Biochemist: How does a binder grip an exposed strand edge where a tryptophan and other greasy side chains lie among charged ones? That is the problem on this DUF192 domain-containing protein from Comamonadaceae.

The target sequence is: MNLPRLILTLAESRIEALVARSEEDREQGLMECRSLGPDEGMLFVQDEAKEACFWMKDTPLDLSVAFIDEQGRILNVEDMEADSLESKCAAGPARYVLEMRLGWFGEHGIRAGDTIEGLPPLEGVTPPASPAAAA

The starting 69-residue minibinder is: RQVRKIKLTEEEADELLKDYKKFIEFRKENNLKVKYVVFDGDSIYVNLEGVVVELDKNDPDKLIVHKKR

Structural biologist: Every structure and outcome here is computed from modelled complexes, not measured. The binder's first strand pairs with the target backbone at C53 and W55, while neighbouring strands cover the target's W55 and L85.

Biochemist: Is complex formation favoured or disfavoured by R1->L/Q2->N/R69->K?

Structural biologist: Strongly disfavoured, the predictions say. Binder R1 originally hydrogen-bonds to the target backbone at E27 and K57 and pairs with D58, while binder Q2 bonds to target R26 and Q46. The binder's terminal R69 only grazes the surface. No reliable pose emerges, perhaps because those first-strand bonds are lost, but no single swap can be blamed.

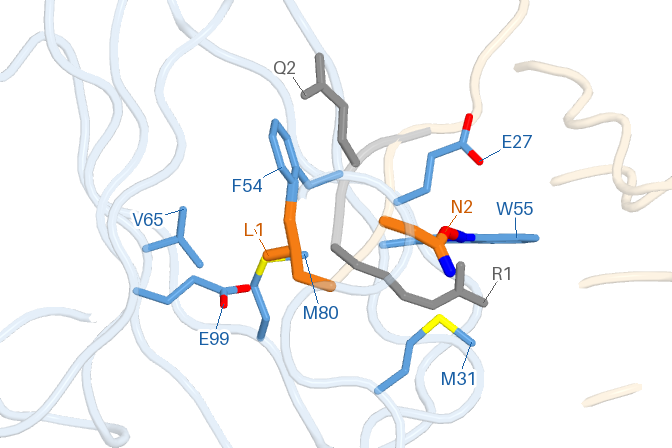
R1->L/Q2->N near target E27, M31, F54 and W55, with old side chains gray, new ones orange and target residues blue. Each close-up shows one of several predicted models, with close polar atoms joined by dashes; the text follows the consensus of the predictions, so the two can differ.

Biochemist: How does D40->T alter the way the binder recognises the target?

Structural biologist: Predicted recognition is unchanged. On the binder's second strand, threonine keeps aspartate's contact with target W55 but gives up the salt bridge to K57, so that bridge seems dispensable. The swap isn't kept.

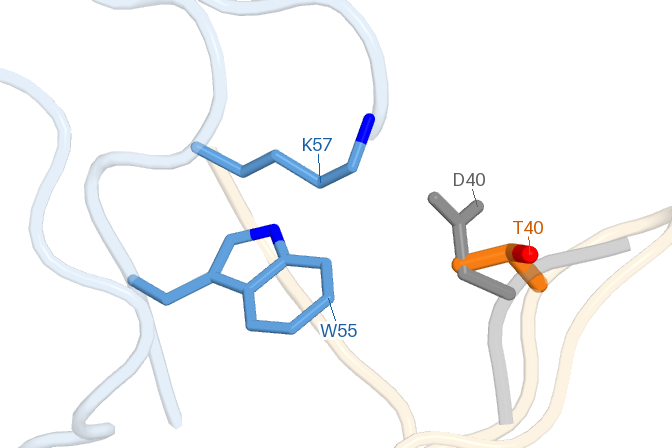
D40->T beside target W55 and K57.

Biochemist: If we make Y45->K, do we lose affinity?

Structural biologist: Yes, predicted affinity falls sharply. The tyrosine, on the binder's third strand, lies against target W55, K57 and L85. With lysine the binder cannot be placed confidently, plausibly because a broad ring gives way to a positive charge beside target K57.

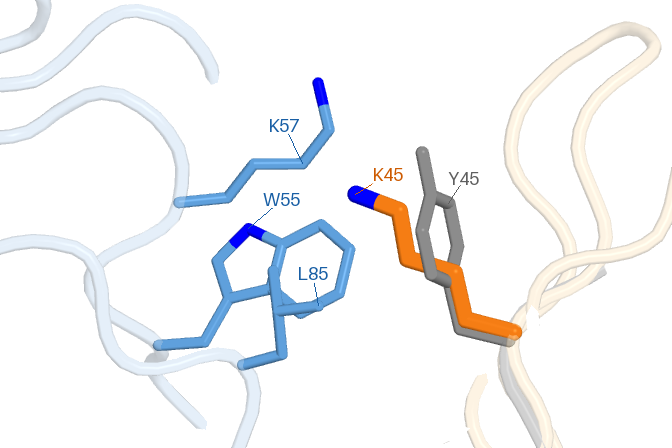
Y45->K laid onto the earlier design's pose, with target W55, K57 and L85.

Biochemist: Could R1->Q/Y45->L/K68->L weaken the interaction?

Structural biologist: Unlikely; it is predicted to stay similar, so the starting design stands. Binder Q1 loses the links to target E27 and D58 but retains the hydrogen bond to the K57 backbone. Binder L45 still covers target W55 and K57, though not L85, and binder L68 touches target E86 as lysine does. Those surviving contacts may be enough.

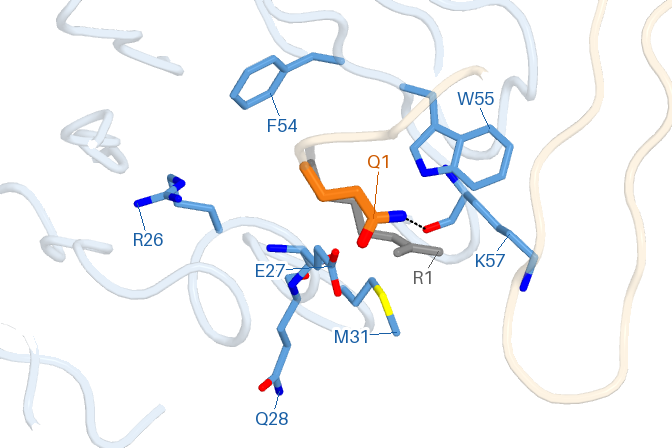
R1->Q among target E27, M31, W55 and K57.

Biochemist: Does R1->M favour or disfavour complex formation?

Structural biologist: It disfavours it in the model, and no dependable pose is found. Methionine could plausibly lie against target M31 and W55 as arginine does, but its side chain cannot donate hydrogen bonds to the target backbone.

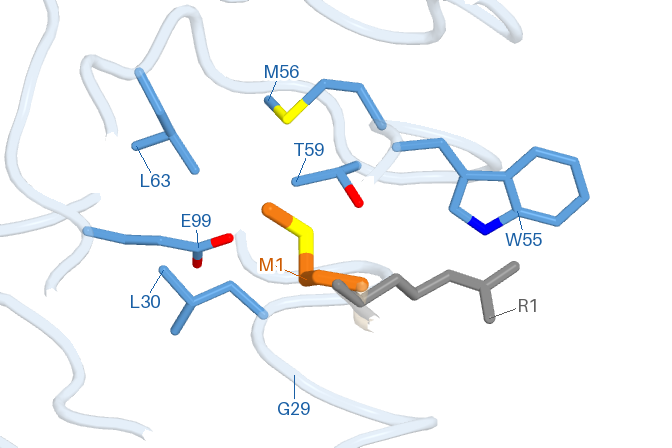
R1->M with target G29, W55, T59 and E99.

Biochemist: What does R1->F/N47->D/K68->E do to recognition?

Structural biologist: Predicted recognition worsens greatly, leaving no trustworthy pose. Phenylalanine lacks arginine's hydrogen-bond donors. Binder N47, on the third strand, skims target L85 and E86, and binder K68 rests on E86, so two new acids there may be repelled. These effects can't be separated.

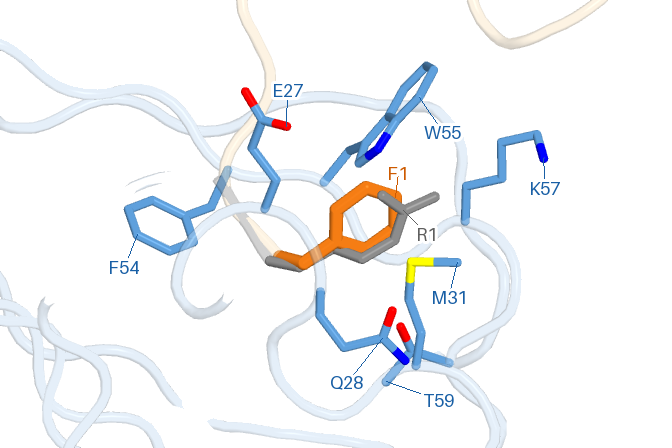
R1->F near target E27, M31, W55 and K57.

Biochemist: Do we lose affinity with K68->G?

Structural biologist: No, modelled affinity is kept, without a gain. This position in the binder's tail stops making steady contact with target E86, which suggests that contact contributes little.

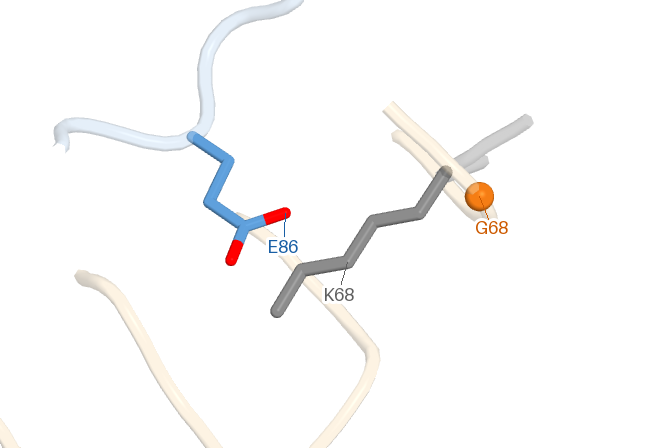
K68->G beside target E86.

Biochemist: Could Q2->I/K5->N/Y36->F weaken the interaction?

Structural biologist: Yes, it is expected to, and the pose becomes uncertain. Isoleucine cannot make binder Q2's side-chain hydrogen bonds to target R26 and Q46. Phenylalanine lacks the hydroxyl that links binder Y36 to target S87, and asparagine shortens a loop residue lying on target C53 and C89. Any of these could contribute.

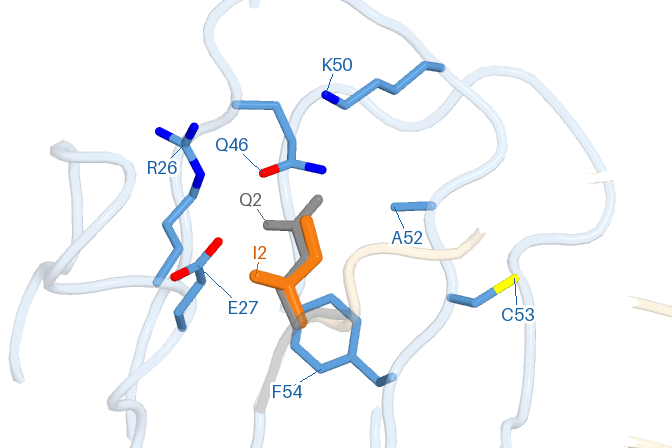
Q2->I with target R26, Q46 and F54.

Biochemist: Is complex formation favoured or disfavoured by R1->K?

Structural biologist: Disfavoured, by prediction, with no convincing pose. Positive charge alone seems insufficient. Arginine and glutamine both end in flat hydrogen-bonding groups that reach the target's K57 backbone, a geometry lysine may not reproduce.

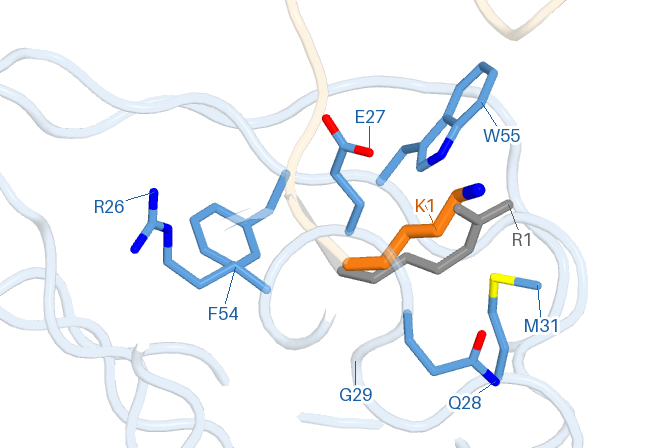
R1->K near target E27, Q28, M31 and W55.

Biochemist: How does K68->L alone alter recognition?

Structural biologist: Computed recognition stays about the same. Leucine takes over lysine's contact with target E86, so the charge appears optional. The starting sequence remains the best design so far.

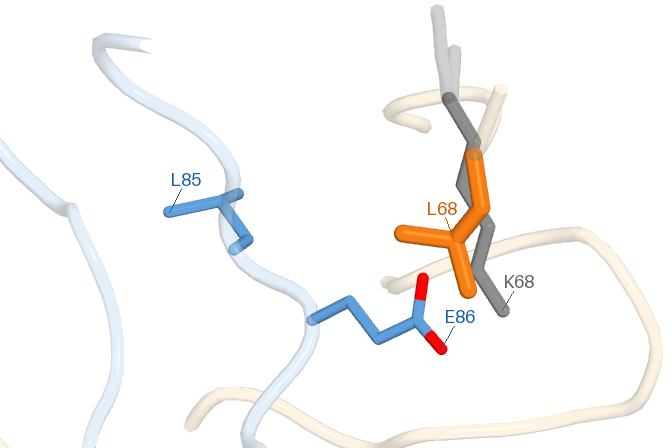
K68->L beside target L85 and E86.

Biochemist: If we make R69->S, does affinity fall?

Structural biologist: No, we gain predicted affinity, and this becomes the best design so far. At the binder's end, arginine brushes target E81 and A82, while serine brushes only E81. Such faint contacts don't explain the gain.

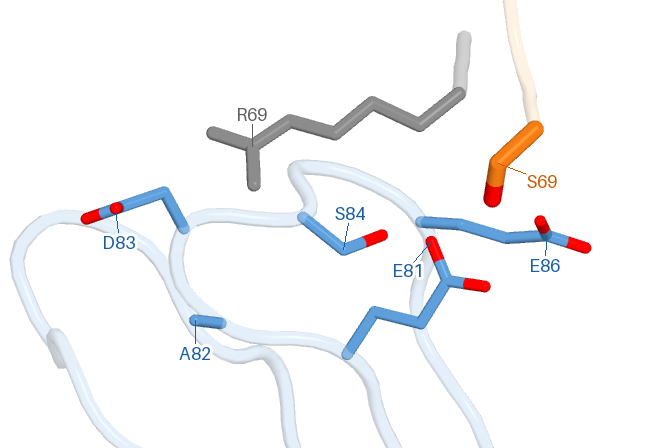
R69->S near target E81 and A82.

Biochemist: Could adding K5->Q weaken the interaction?

Structural biologist: Unlikely; it is predicted to strengthen it, and the swap is carried forward with S69. In the loop after the binder's first strand, glutamine stays against target C53 and trades contact with C89 for a hydrogen bond to S87. That new bond may account for the benefit.

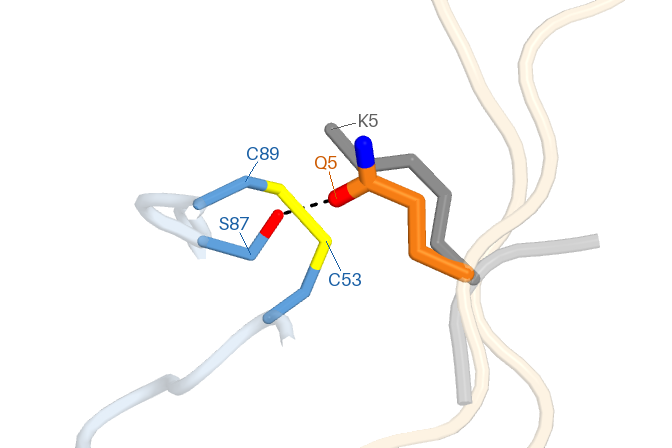
K5->Q with target C53, S87 and C89.

Biochemist: Does the reversal S69->R favour or disfavour the complex?

Structural biologist: Neither; predicted formation is unaffected, so serine stays. In this background binder S69 hydrogen-bonds to target E81, whereas arginine only skims E81 and A82. The contacts don't reveal why serine's earlier advantage fades.

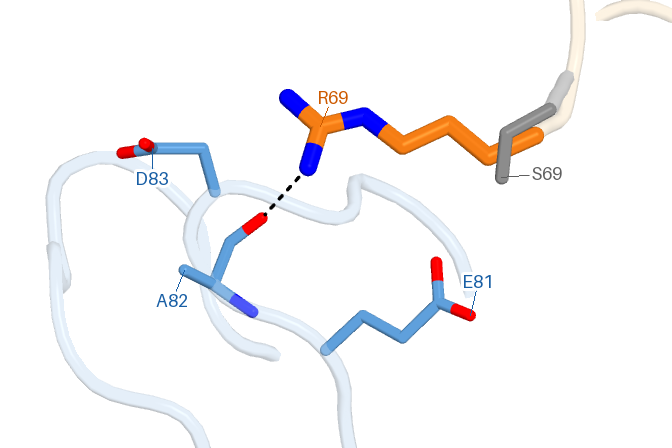
S69->R near target E81, A82 and D83.

Biochemist: How does E29->K affect recognition?

Structural biologist: It is unchanged in the model, and the swap is left behind. The position is on the binder's second helix, where neither side chain makes lasting contact with the target.

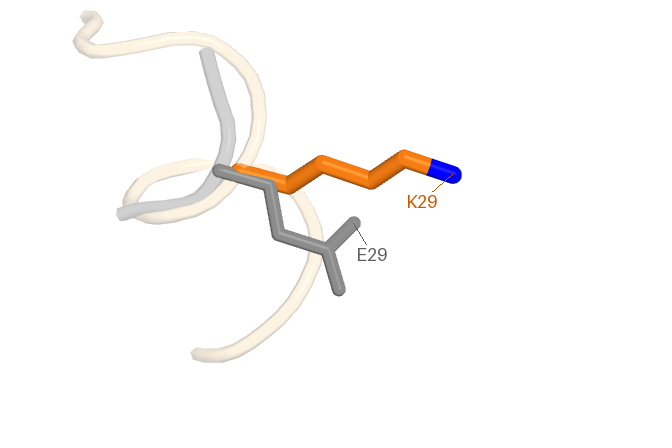
E29->K, with no target residue close enough to draw.

Biochemist: If we make D19->E/V38->L/S69->R, do we lose affinity?

Structural biologist: No, predicted affinity rises greatly, and all three swaps enter the best design so far. On the binder's second strand, V38 touches target W55, while the longer leucine reaches S87 too. Binder loop position 19 has no steady target contact either way, and R69 exchanges serine's bond to target E81 for a glancing touch. Fuller packing by leucine is a plausible explanation, but no design isolates it.

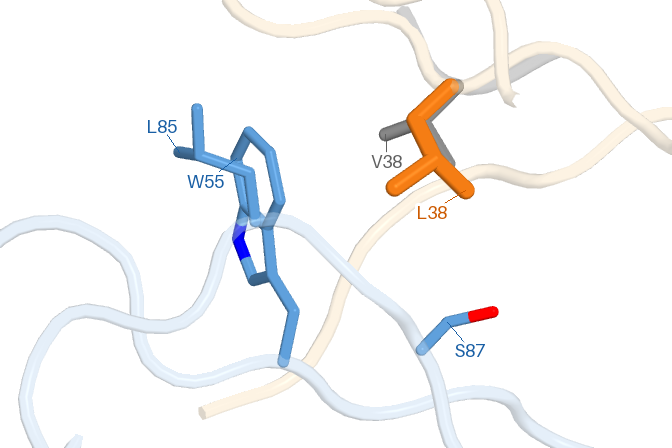
V38->L with target W55, L85 and S87.

Biochemist: Could L38->E weaken the interaction?

Structural biologist: Yes, it is expected to weaken it severely, so leucine stays. Glutamate still meets target W55 and hydrogen-bonds to S87, but burying a charge beside that ring probably costs more than the bond repays. Elsewhere, binder K68 loses its packing and salt bridge with target E86, while binder R1 gains a bridge to target D58.

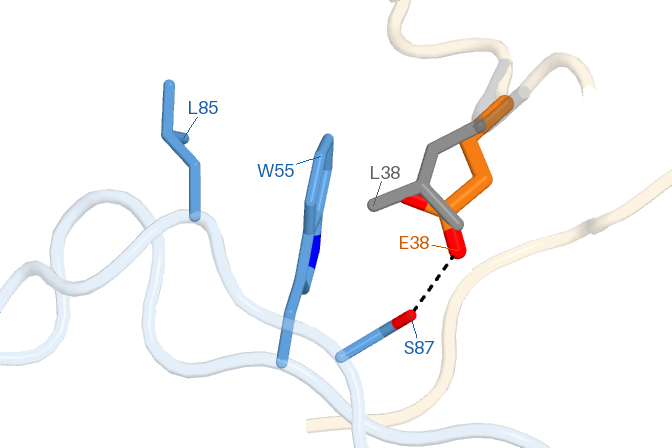
L38->E with target W55, L85 and S87.

Biochemist: Which design is best overall?

Structural biologist: The one carrying K5->Q/D19->E/V38->L, with position 69 back to arginine. It is predicted to bind far better than the start, with a confidently modelled interface.

Its sequence is: RQVRQIKLTEEEADELLKEYKKFIEFRKENNLKVKYVLFDGDSIYVNLEGVVVELDKNDPDKLIVHKKR

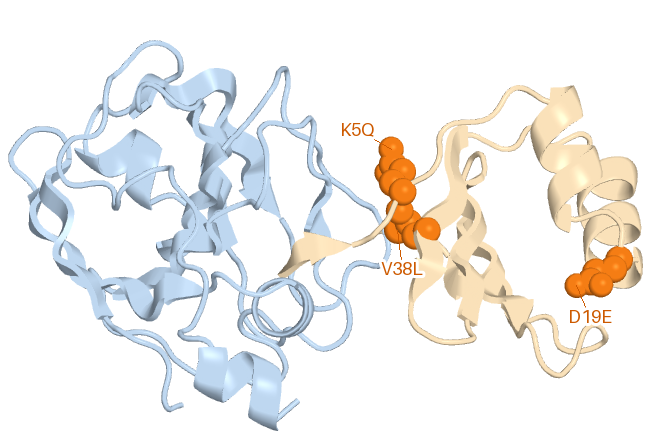
The whole final complex, target pale blue and binder pale orange, with the side chains changed by K5->Q/D19->E/V38->L as orange spheres.

Biochemist: So what does this target want from a binder?

Structural biologist: The predictions favour a first strand, R1, Q2 and V3, that pairs with the target backbone. Binder position 1 suits a flat hydrogen-bond donor: arginine, or glutamine in the one combination seen. Binder Q2 supplies bonds to target R26 and Q46, while binder Q5 and Y36 engage target S87. Around target W55, they favour hydrophobic bulk, with leucine at binder position 38 and tyrosine, or possibly leucine, at 45.

They argue against glutamate at 38, lysine at 45, and methionine or lysine at 1. Binder positions 29, 40 and 68 look more forgiving, so individual salt bridges seem to matter less than well-placed hydrogen bonds and a nonpolar cover for the target's tryptophan.